Nanobody designs against putative regulatory protein C816_03291

Target sequence: MKLINIGFGNLVSEERLVAVISPDSAPVKRMIQETRERGLLIDATYGRKTASVFVADSGHVILSALPPERFGGKVENTEESERI

Starting nanobody binder, numbered sequentially rather than by an antibody scheme: QVQLVESGGGVVQPGRSLRLSCAASGFTLGDSLMGWYRQAPGKQRELVASILSAILLLNYADSVKGRFTISRDNSKNTMYLQMNSLKPEDTAVYYCAKATRIEGREFDYWGQGTQVTVSS

All structures and outcomes here are model predictions, not experimental results.

Round 1. The edits are L56->P/R105->S. Binder L56, in CDR2, rests against target M1 and S13, and R105, in CDR3, hydrogen-bonds to target N10. The binder bearing both is predicted to underperform the reference (the best design so far, here the starting one). No reliable binding pose emerges. Proline may distort CDR2, or serine may be too short to reach the target.

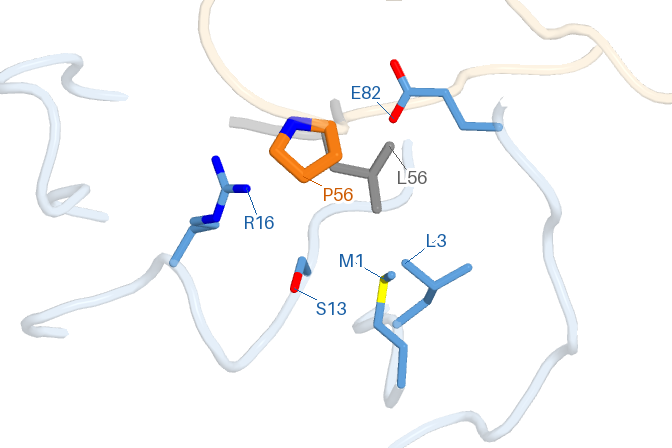
L56->P overlaid on the reference pose, with the old side chain gray, the new one orange, and target residues including M1, S13 and R16 blue. Each close-up shows one of several predicted models, with close polar atoms joined by dashes; some don't hold up in repeat predictions, and the text doesn't count them.

Round 2. The edits are S53->R/E103->R. In CDR2, S53 grazes target R16. In CDR3, E103 forms a salt bridge with target helix residue R36 and pairs its backbone with target strand residue L41. Against the target, this variant is expected to perform worse than the reference. Its placement is uncertain, plausibly because arginine at 103 turns attraction to R36 into repulsion, though either edit could contribute.

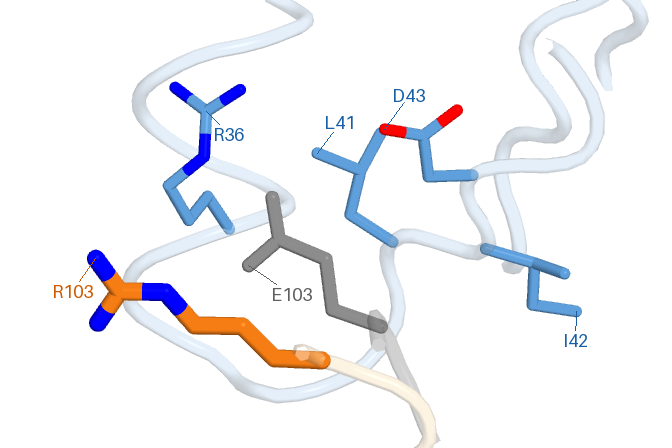
E103->R overlaid on the reference pose, near target R36, L41 and D43.

Round 3. The edits are G30->Y/I102->L. G30, in CDR1, has no lasting target contact, while I102, in CDR3, lies against target L40 and I42. Predicted binding versus the reference is stronger, and both edits carry forward. Y30 brushes target R16, and L102 keeps the same hydrophobic partners. Leucine may fit them better, but the contacts do not show which edit helps.

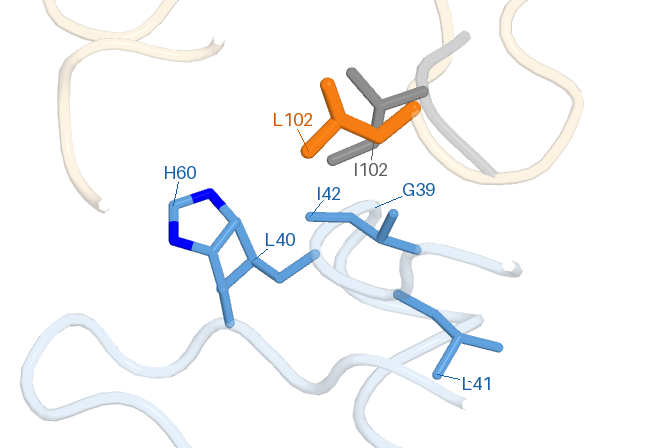
I102->L beside target L40, L41 and I42.

Round 4. The edit is E103->I. The glutamate bridges to target R36 and bonds to the backbone of target L41, while sitting near the like charge of target D43. E103->I is likely a large setback. The binder can no longer be placed with confidence. The salt bridge is probably worth much more than any relief from repulsion by D43.

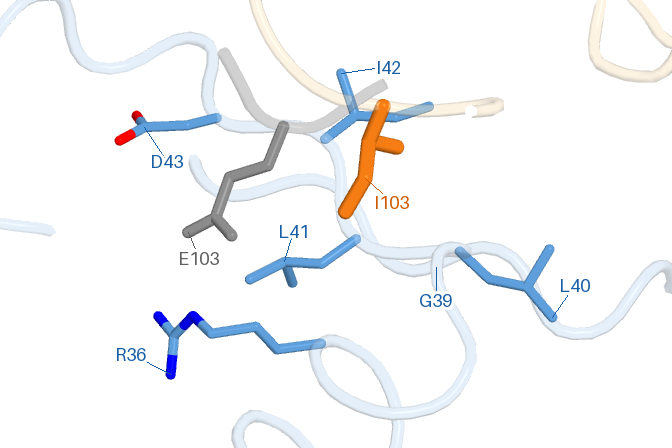
E103->I overlaid on the reference pose, near target R36, L41 and D43.

Round 5. The edits are A54->K/E103->L. A54, in CDR2, lightly contacts target R16 and H60, and E103 engages target R36 and L41. With both introduced, the binder's predicted affinity falls sharply. No dependable pose is found. Leucine cannot form the salt bridge, which by analogy with round 4 may be explanation enough, so the effect of lysine stays unknown.

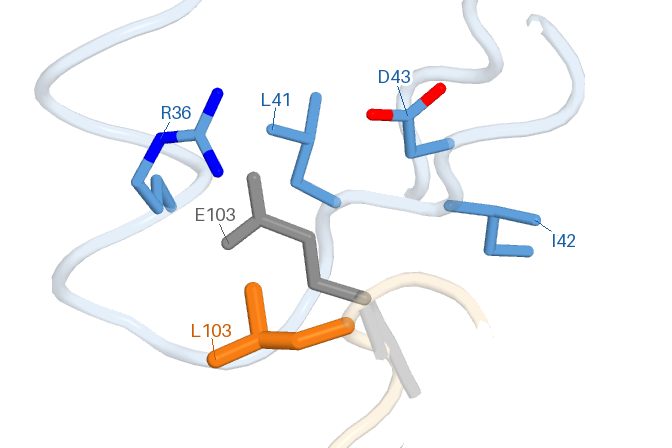
E103->L beside target R36, L41 and D43.

Round 6. The edit is G104->T, at a CDR3 position with no persistent target contact. The binder bearing it is predicted to outperform the reference and takes its place. T104 has no steady contact either, but neighboring R105 gains a hydrogen bond to the backbone of target D43. Threonine is less flexible than glycine and may hold the loop in a useful shape.

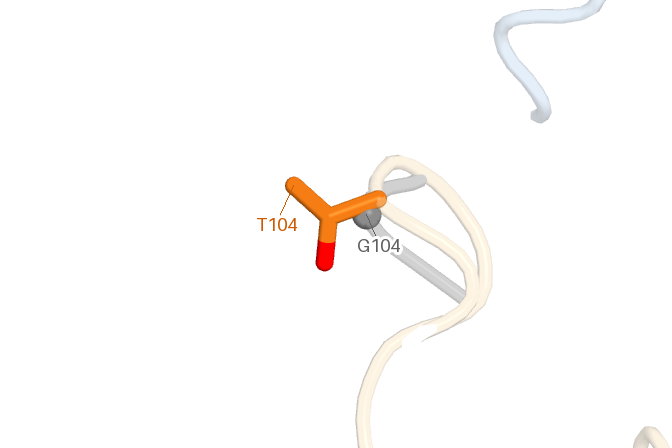
G104->T, with no target residue near enough to be drawn.

Round 7. The edits are A54->E/L57->I, both in CDR2. A54 skims target R16 and H60, and L57 leans on target I42. Against the target, the variant is modelled to perform worse than the reference. E54 contacts H60 and makes a backbone hydrogen bond to R16, while I57 shifts to target V12 and I62. Binder I55 loses its contact with I62, and R105 its bond to target D43. Isoleucine may be disturbing the local packing, though its effect is not isolated here.

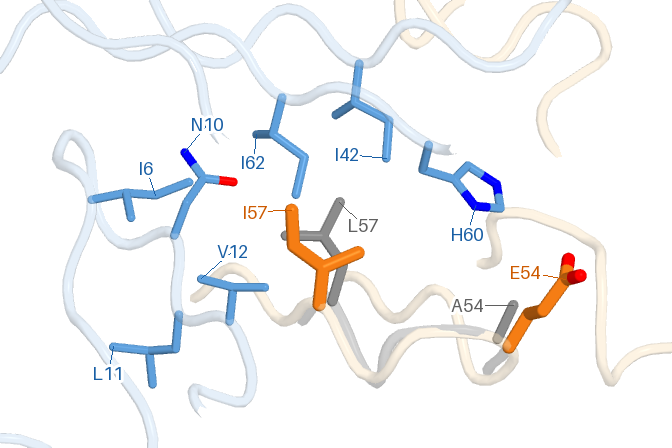
A54->E/L57->I with target V12, I42, H60 and I62.

Round 8. The edits are Y30->R/L102->F. Y30 just reaches target R16, and L102 sits against target I42. Computed binding versus the reference is much weaker. The model settles on no clear pose. Phenylalanine may be too bulky beside I42, or the new arginine may repel R16.

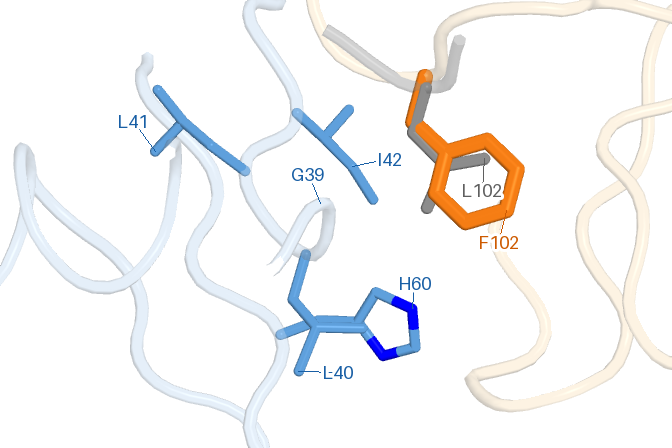
L102->F beside target L40, I42 and H60.

Round 9. The edit is R105->M. The arginine lies against target Y46 and hydrogen-bonds to it, to target N10 and to the backbone of target D43. R105->M is likely an improvement, and it joins the reference. M105 nestles against target I42, A44 and Y46. Binder L102 regains target L40, while binder N59 loses its packing against N10. This largely nonpolar patch seems to reward a flexible hydrophobic chain more than arginine's hydrogen bonds.

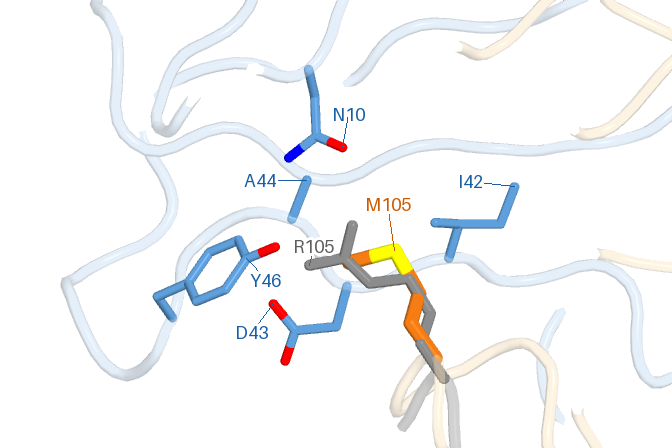
R105->M among target N10, I42, A44 and Y46.

Round 10. The edit is L102->T, replacing a leucine that covers target L40 and I42. With it introduced, the binder's modelled affinity falls. T102 keeps only I42, and binder E103 loses its backbone bond to target L41, although N59 again packs against target N10. A smaller, more polar side chain probably anchors CDR3 less well along this strand.

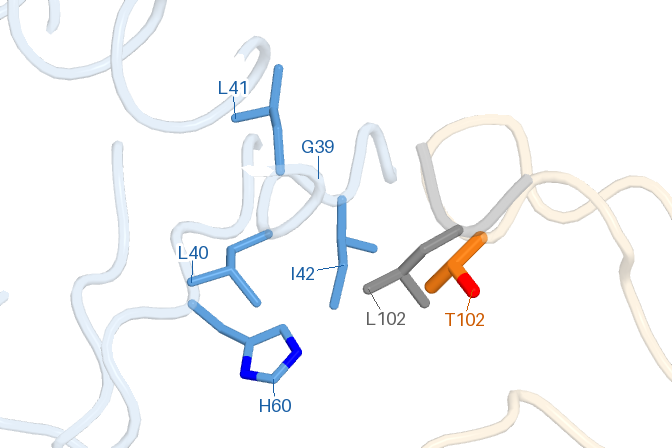
L102->T beside target L40, L41 and I42.

Round 11. The edit is M105->G. The methionine contacts target I42, A44 and Y46. The binder bearing glycine is predicted to underperform the reference. G105 makes no lasting contact, and renewed packing of binder N59 against target N10 does not compensate. This suggests that the gain in round 9 owes something to methionine's own packing, beyond the removal of arginine.

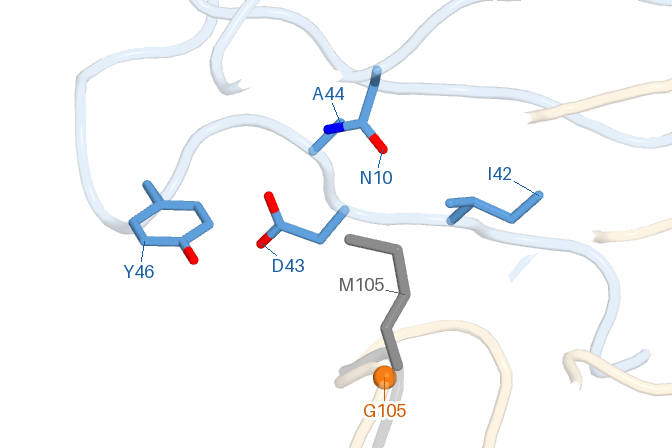
M105->G near target I42, A44 and Y46.

Round 12. The edits are L57->Y/E103->Q. L57 touches target I42, while E103 bridges to target R36 and now pairs its backbone with both target L41 and D43. Against the target, this variant is expected to perform far worse than the reference. Its pose is unresolved. Glutamine keeps roughly the shape of glutamate without the charge, which again points to the salt bridge, but crowding by tyrosine could also be responsible.

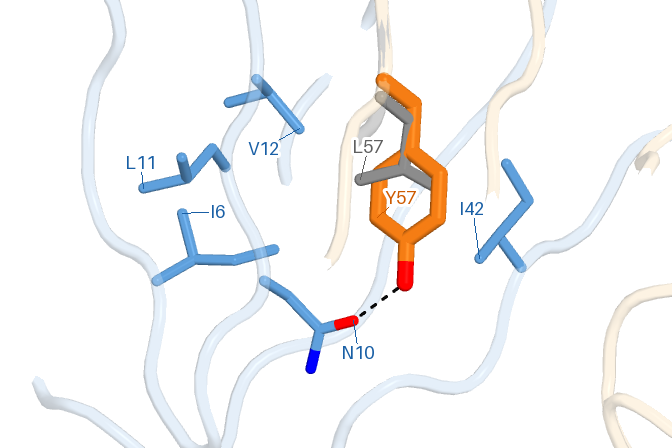
L57->Y near target L11, V12 and I42.

Round 13. The edits are E103->L/M105->R. E103 holds target R36, L41 and D43, and M105 rests on target I42, A44 and Y46. Predicted binding versus the reference is far weaker. No trustworthy pose results. The pair removes the salt bridge and reverses round 9, so both edits probably cost something.

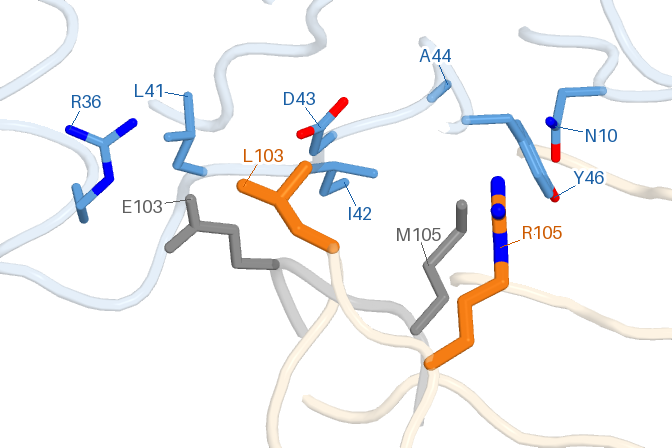
E103->L/M105->R overlaid on the reference pose, with target R36, L41, I42 and Y46.

Round 14. The edit is A54->T. The alanine has only glancing contact with target R16 and H60. A54->T is likely a wash, and the reference keeps alanine. T54 makes a backbone hydrogen bond to R16, and binder N59 picks up packing against target N10. Alanine makes that same bond in the starting design, so the threonine side chain appears to add little.

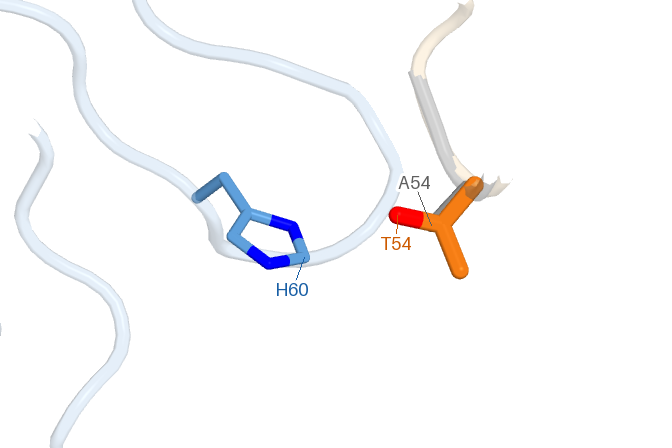
A54->T beside target H60.

Round 15. The edits are L52->F/L58->Y, both in CDR2. L52 scarcely reaches target I42 and H60, while L58 contacts target L3 and pairs its backbone with target L11. With both introduced, predicted affinity rises, and the variant becomes the reference. F52 packs against I42 and H60, and Y58 adds target M1 to the earlier contacts. Binder L56 gains target R16 and L57 gains target V12, though L102 loses target L40. The larger rings plausibly fill space that the leucines leave open, but neither can be credited alone.

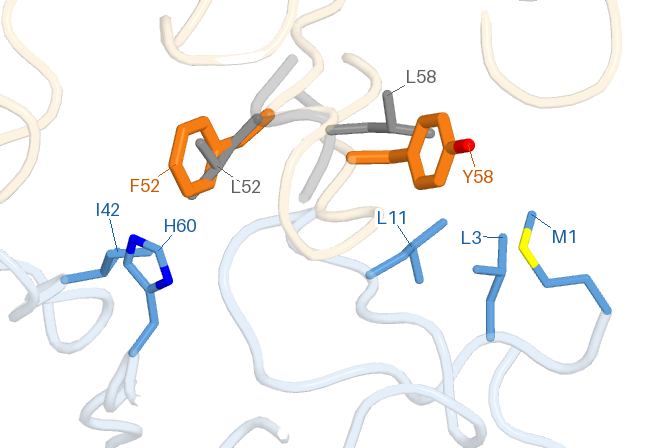
L52->F/L58->Y with target M1, L3, L11, I42 and H60.

Round 16. The edit is L57->I, this time alone. The leucine touches target strand residues V12 and I42. The binder bearing isoleucine is predicted to underperform the reference by a wide margin. I57 keeps V12 but trades I42 for target I62, and packing against target R16 passes from binder L56 to I55. Round 7 shows the same departure from I42, suggesting that branching close to the backbone suits this site poorly.

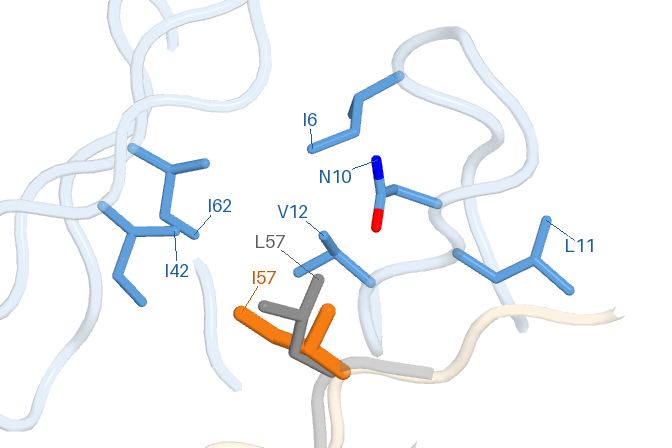
L57->I among target V12, I42 and I62.

Round 17. The edit is L56->H. The leucine lies against target M1, S13 and R16 and shares a backbone hydrogen bond with S13. Against the target, the variant is computed to perform far worse than the reference. H56 retains all these contacts, but binder I55 loses target A56, and binder L57 loses target V12. A polar ring may unsettle the neighboring packing, though the contacts hardly explain so large a drop.

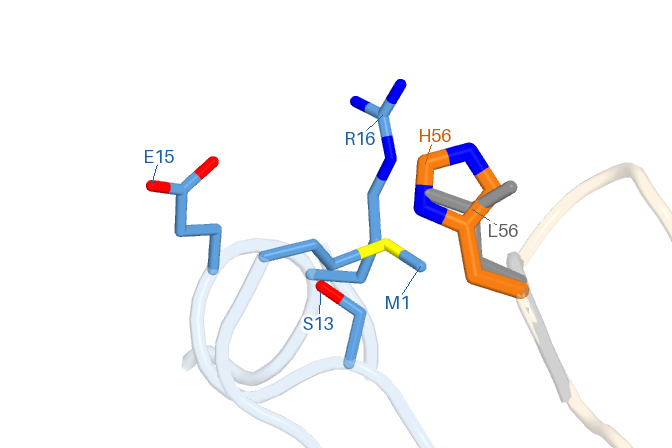
L56->H beside target M1, S13 and R16.

Round 18. The edits are F52->A/I55->L. F52 presses on target I42 and H60, and I55 on target A56, H60 and I62. Expected binding versus the reference is much weaker. The binder has no well-defined placement. Removing the ring probably leaves a gap, and leucine may fit differently at 55, but the two effects cannot be separated.

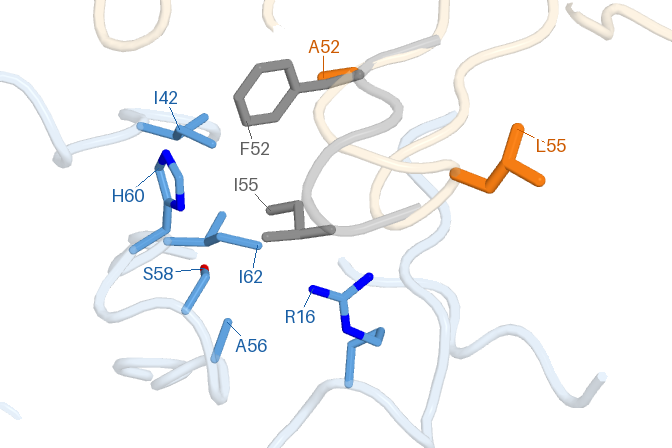
F52->A/I55->L overlaid on the reference pose, with target I42, A56, H60 and I62.

The best design overall comes from round 15 and carries G30->Y/L52->F/L58->Y/I102->L/G104->T/R105->M. It is predicted to bind far better than the starting design, with a confidently modelled interface.

Final sequence: QVQLVESGGGVVQPGRSLRLSCAASGFTLYDSLMGWYRQAPGKQRELVASIFSAILLYNYADSVKGRFTISRDNSKNTMYLQMNSLKPEDTAVYYCAKATRLETMEFDYWGQGTQVTVSS

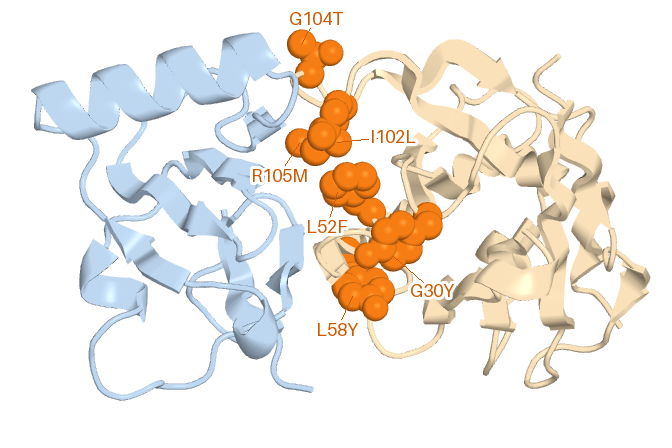
The whole final complex, with the target pale blue, the binder pale orange, and side chains that differ from the start as orange spheres.

The predictions favor a binder whose CDR2 and CDR3 pair with the target's strands and cover the hydrophobic surface around target I42. Binder positions 56 and 58 make backbone bonds to target S13 and L11, and binder N59 hydrogen-bonds to target N10 and the backbone of F8. The favored CDR2 has aromatics at 52 and 58, tested as a pair, leucines at 56 and 57, and the original isoleucine at 55. Position 54 accepts alanine or threonine.

In CDR3, the predictions favor glutamate at 103 facing target R36, since every variant lacking it fares worse. Around it they prefer leucine over threonine at 102, threonine over glycine at 104, and a long nonpolar methionine at 105. They argue against removing or reversing the charge at 103, shrinking the side chains at 102 or 105, placing histidine at 56, and treating isoleucine as interchangeable with leucine at 57.